# Antibody mutations against a Runella DUF2007 domain-containing protein

Target, the DUF2007 domain-containing protein from Runella: MEFIEIYSGTWIQCQMAKKLLESVKIKAILKDPNMGSSSTFCRPRGNIKLLVLDSDYESATNIVTKL

Starting antibody, with heavy (HC) and light (LC) variable domains each numbered sequentially: VH: EVQLQQSGAELVRPGASVKLSCTASGFTFTDSSMHWVKQRPEQGLEWIGRIGISSGTIRYAPKFQDKATITADTSSNTAYLQLSSLTSEDTAVYYCTRGEPYYILRLDYWGQGTTLTVSS VL: DIQMTQTTSSLSASLGDRVTISCRASQDIGNRVNWYQQKPDGTVKLLIYYASQLQSGVPSRFSGSGSGTDYSLTISNLEQEDIATYFCQQARNLLFTFGGGTKVEIK

All structures and binding effects described here are predicted, not measured.

## Step 1

Q: LC R92 in CDR-L3 packs against target T61 and hydrogen-bonds to N62. Is R to S at position 92 predicted to help, hinder or do neither?

A: A large hindrance. No reliable pose emerges, so new contacts are unknown. Serine is probably too short to replace arginine against this helix.

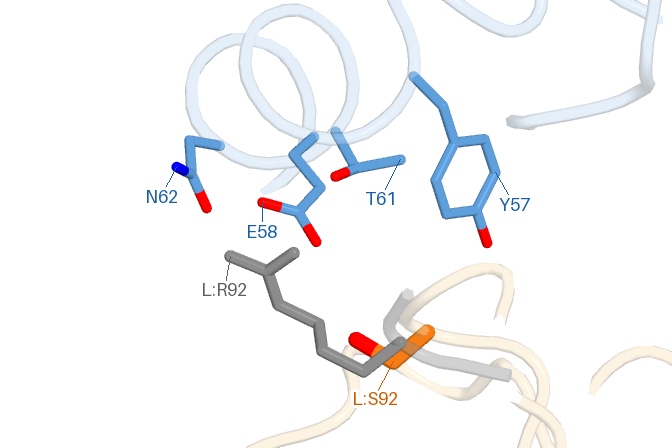
LC R to S at position 92, with the old side chain gray, the new one orange, and target Y57, E58, T61 and N62 blue. Dashes in these pictures mark polar contacts in a single prediction; the description keeps to bonds found in a majority of the models.

## Step 2

Q: HC T57 in CDR-H2 hydrogen-bonds to the target's M1 backbone, and HC Y103 in CDR-H3 packs against target E5 and K49. Assume T to I at position 57 and Y to D at position 103. Is binding predicted to drop?

A: Yes, sharply, and the pose becomes uncertain. Losing threonine's hydroxyl or placing an acid near target E5 could each be responsible.

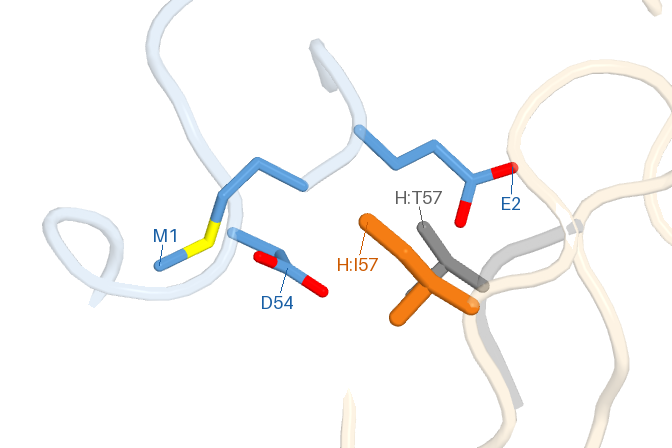
HC T to I at position 57, overlaid on the earlier pose, near target M1, E2 and D54.

## Step 3

Q: LC G30 in CDR-L1 has no steady target contact. True or false: G to L at position 30 changes predicted binding very little.

A: False; it improves, and this becomes the running best. Leucine packs against target T65, probably adding useful buried surface. LC R92 gains contacts with target E58 but loses its bond to N62.

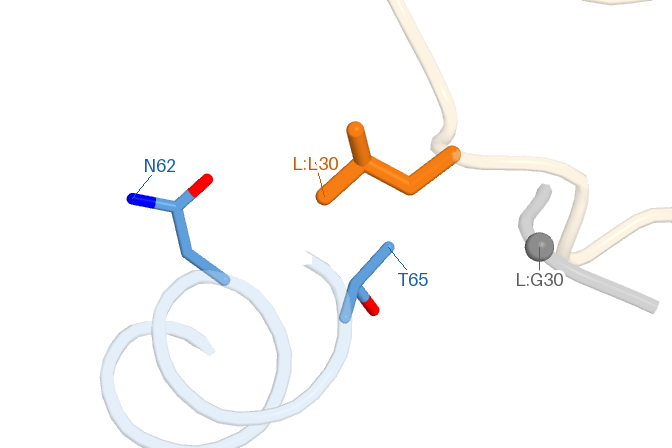
LC G to L at position 30, near target N62 and T65.

## Step 4

Q: LC A91 hydrogen-bonds through its backbone to target Y57. If we make A to F at position 91, do we lose predicted affinity?

A: No, we gain it, and the mutation joins the running best. The same backbone bond remains, so contacts do not explain the gain.

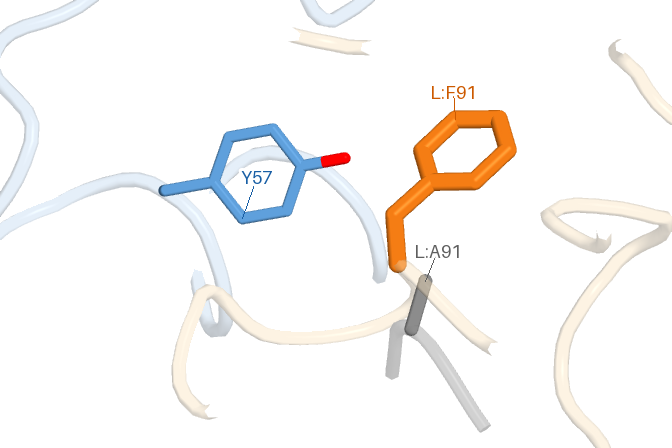
LC A to F at position 91, near target Y57.

## Step 5

Q: HC I104 packs against target I4. What is the predicted verdict on I to P at position 104?

A: A hindrance. Proline still touches target I4, and LC R92 regains its bond to target N62. The rigid ring may suit CDR-H3 less well.

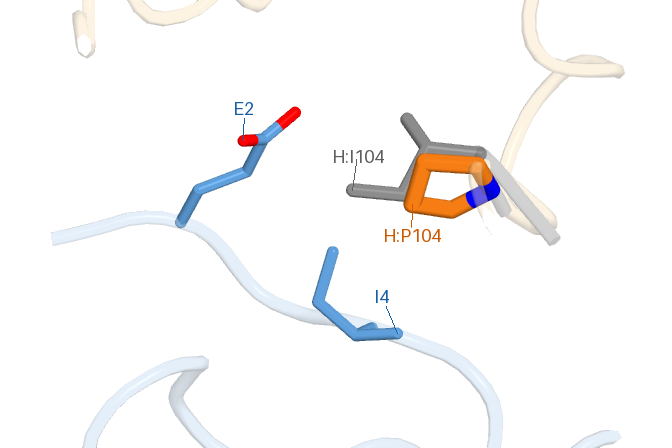
HC I to P at position 104, near target E2 and I4.

## Step 6

Q: HC Y103 now packs against target E5, K49 and L51. Assume Y to T at position 103. Is binding expected to drop?

A: No, it stays about level, and the running best stands. Threonine only grazes target E5, while LC R92 regains its bond to target N62. The ring's packing appears dispensable.

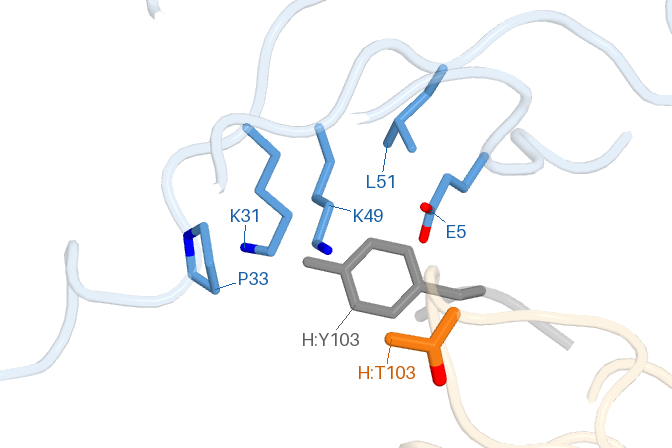
HC Y to T at position 103, near target E5, K49 and L51.

## Step 7

Q: HC Y103 has those same contacts, and HC L105 packs against target E5. True or false: Y to S at position 103 with L to A at position 105 barely changes predicted binding.

A: False; it improves, and both join the running best. Serine hydrogen-bonds to target E5 and K49, while alanine makes no steady contact. Target E5 also gains a backbone-to-backbone bond with HC Y102 and a hydrogen bond with LC Y50. LC R92 rebonds to target N62, and LC L94 leaves target I4. Smaller side chains may let this polar network form, though this step cannot apportion credit.

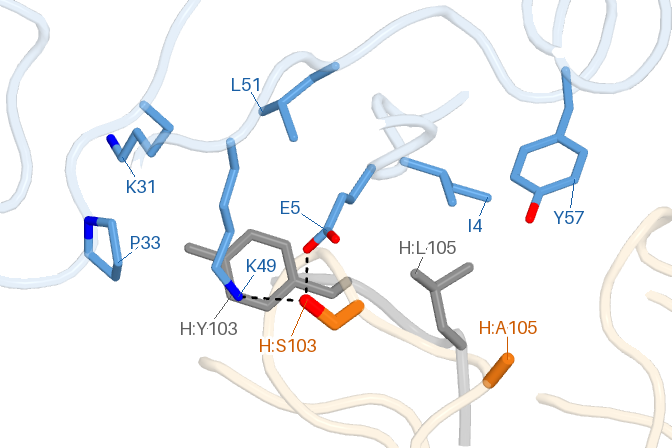
HC Y to S at position 103 and L to A at position 105, near target E5, K49 and Y57.

## Step 8

Q: HC I58 has no steady target contact. If we make I to L at position 58, do we lose predicted affinity?

A: No, it is roughly kept, and the running best stands. Leucine makes no steady contact either, which likely explains the indifference.

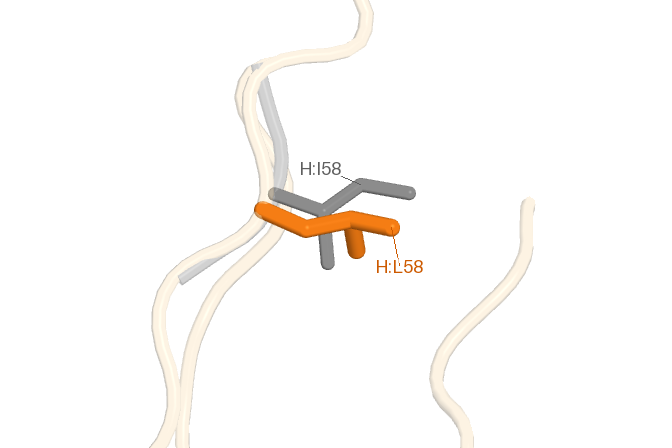
HC I to L at position 58, with no target residue close enough to draw.

## Step 9

Q: HC T57 bonds to the target's M1 backbone and packs against E2; HC S103 bonds to target E5 and K49. Are T to V at position 57 and S to T at position 103 together a predicted help, hindrance or neither?

A: A hindrance. Valine packs against target M1 and E2 without the hydrogen bond, and threonine bonds to E5 but not K49. Either loss could matter.

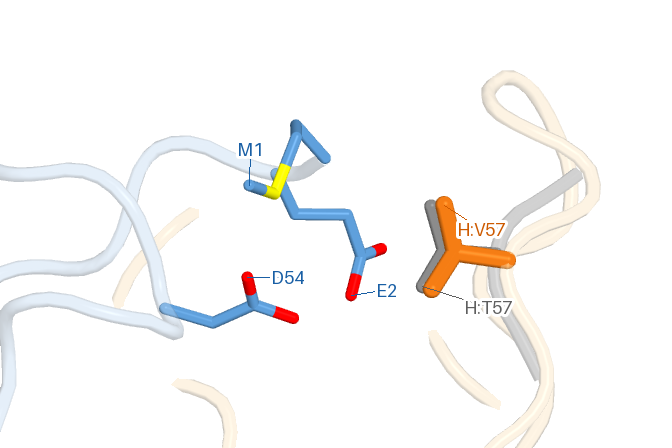
HC T to V at position 57, near target M1, E2 and D54.

## Step 10

Q: LC F96 has no steady target contact. Assume F to I at position 96. Is binding predicted to drop?

A: No, it stays about level, and the running best stands. Isoleucine also makes no steady contact. HC E100 gains a salt bridge to target K49, and HC I104 and LC L30 add packing. HC S103 loses both hydrogen bonds, and HC R50 its bridge to target D54. These changes may cancel.

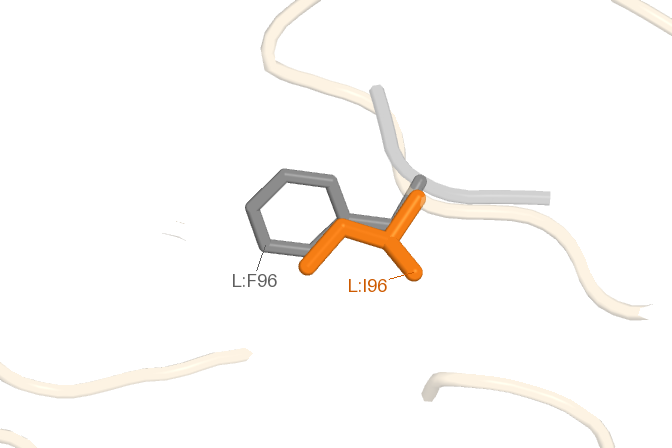
LC F to I at position 96, with no target residue close enough to draw.

## Step 11

Q: HC S103 bonds to target E5 and K49. True or false: S to H at position 103 changes predicted binding very little.

A: False; it deteriorates. Histidine bonds to and packs against target E5, but loses K49. LC Y50 loses its bond to target E5, though LC L94 regains target I4. The ring probably crowds the polar network.

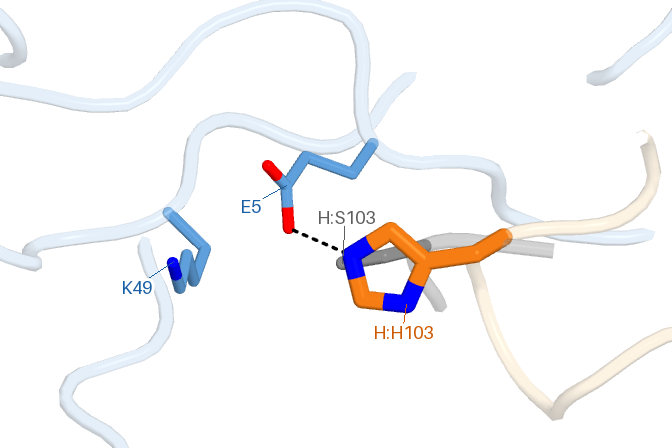
HC S to H at position 103, near target E5 and K49.

## Step 12

Q: HC S55 hydrogen-bonds to target E2, and LC Y50 in CDR-L2 to target E5. If we make HC S to A at position 55 and LC Y to G at position 50, do we lose predicted affinity?

A: Yes, heavily. Alanine merely packs against target E2, and glycine has no steady contact. HC R50 loses its salt bridges to target E2 and D54, and HC S103 its bond to target K49. Either missing hydroxyl could be to blame.

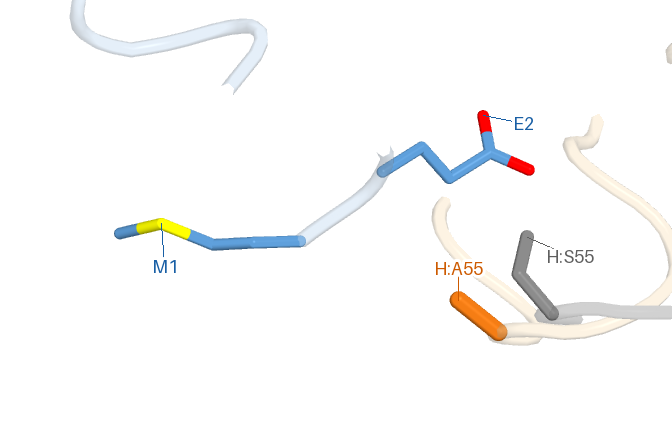
HC S to A at position 55, near target M1 and E2.

## Step 13

Q: HC P101 grazes target K49; LC R32 bonds to the target's I6 backbone and packs against T61. What is the predicted verdict on HC P to N at position 101 with LC R to L at position 32?

A: A hindrance. Asparagine makes no steady contact, and leucine only brushes target Y57 and T61. HC S55 and S103 lose their bonds to target E2 and K49, respectively. Losing arginine's backbone bond may contribute, but the mutations are not separated.

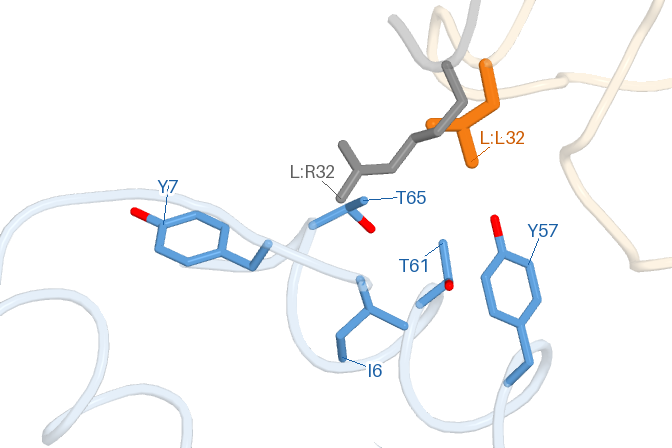
LC R to L at position 32, near target I6, Y57 and T61.

## Step 14

Q: Starting again from LC R32, with its target I6 and T61 contacts, assume R to I at position 32 alone. Is binding predicted to drop?

A: Yes, steeply. Isoleucine scarcely reaches target Y57 and T61. The same two HC serine bonds disappear, as does LC Y50's bond to target E5. Arginine's long reach and hydrogen bond probably steady the wider interface.

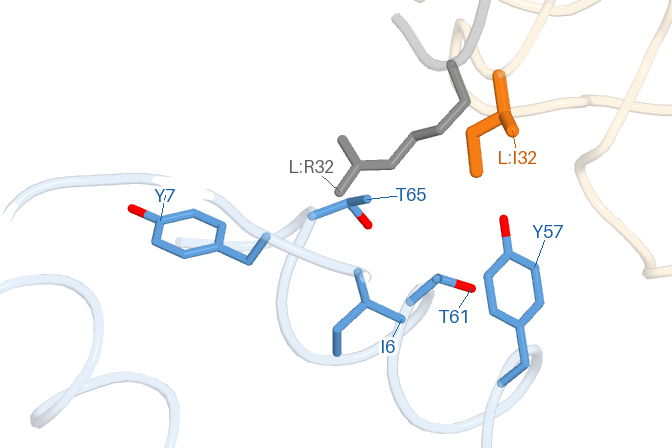
LC R to I at position 32, near target I6, Y57 and T61.

## Step 15

Q: HC S103 bonds to target E5 and K49. True or false: the reversion S to Y at position 103 changes predicted binding very little.

A: False; it deteriorates greatly. Tyrosine packs against both and bonds to K49, but target E5 loses its bonds to this side chain and LC Y50. This isolates serine's value alongside HC A105, probably as a small polar partner.

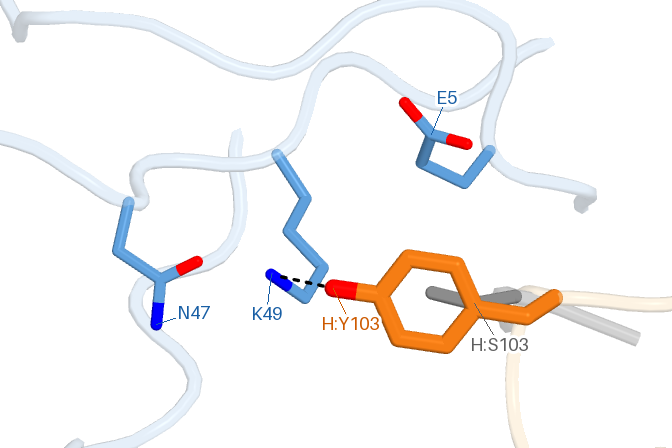
HC S to Y at position 103, near target E5, N47 and K49.

## Step 16

Q: HC Y102 bonds backbone-to-backbone with target E5 and packs against K31 and L51. If we make Y to E at position 102, do we lose predicted affinity?

A: Yes, it falls. Glutamate keeps those contacts and adds salt bridges to target K31 and K49. However, HC S103 loses target K49, and LC Y50 loses target E5. The new bridges may compete with the existing network.

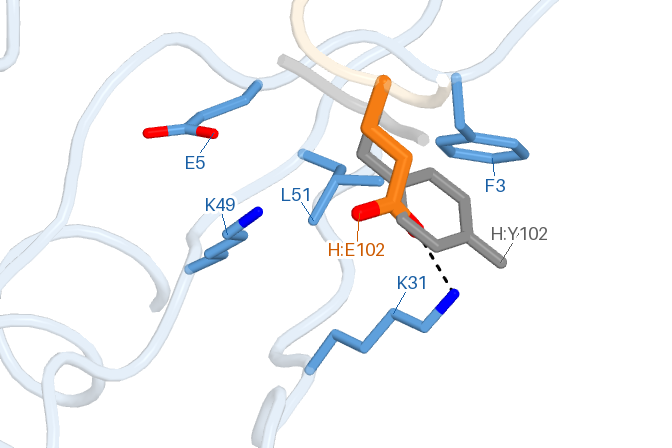
HC Y to E at position 102, near target E5, K31, K49 and L51.

## Step 17

Q: HC S55 hydrogen-bonds to target E2. Is S to D at position 55 a predicted help, hindrance or neither?

A: A large hindrance. Aspartate makes no steady contact, probably because target E2 repels it. HC T57 loses its bond to target M1, and LC Y50 its bond to target E5.

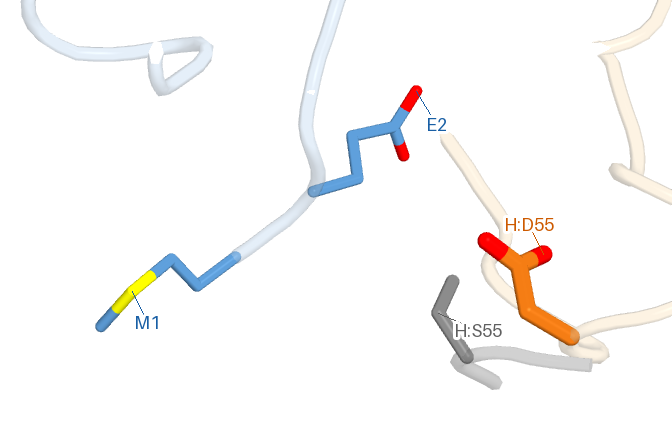
HC S to D at position 55, near target M1 and E2.

## What the predictions favor

The overall best comes from step 7 and carries LC L30, LC F91, HC S103 and HC A105. It is predicted to bind far better than the start, with a confidently modelled interface.

Final design: VH: EVQLQQSGAELVRPGASVKLSCTASGFTFTDSSMHWVKQRPEQGLEWIGRIGISSGTIRYAPKFQDKATITADTSSNTAYLQLSSLTSEDTAVYYCTRGEPYSIARLDYWGQGTTLTVSS VL: DIQMTQTTSSLSASLGDRVTISCRASQDILNRVNWYQQKPDGTVKLLIYYASQLQSGVPSRFSGSGSGTDYSLTISNLEQEDIATYFCQQFRNLLFTFGGGTKVEIK

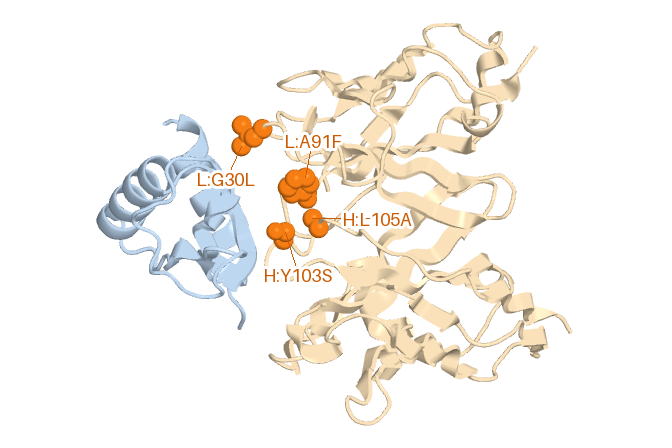
The final complex, with the target pale blue, the binder pale orange, and side chains differing from the start as orange spheres.

At the target's acidic E2 and D54, the predictions favor positive partners: HC R50 bridges both, and HC R59 bridges D54. Nearby, the small hydroxyl side chains of HC S55 and T57 bond to target E2 and the M1 backbone.

Along the target's I4 to I6 strand, they favor hydrophobic HC I104, aromatic HC Y102, small polar HC S103, the hydroxyl of LC Y50 and the long donor LC R32. Against the target's helical Y57 to T65 stretch, they favor long, polar LC R92 and hydrophobic LC L30. LC F91 is also favored, for reasons its contacts leave open.

The predictions discourage acids at HC 55 and 102, rings at HC 103, proline at HC 104, and shorter replacements for LC R32 or R92. Extra salt bridges are no assured gain when they disturb the hydrogen bonds around target E5 and K49.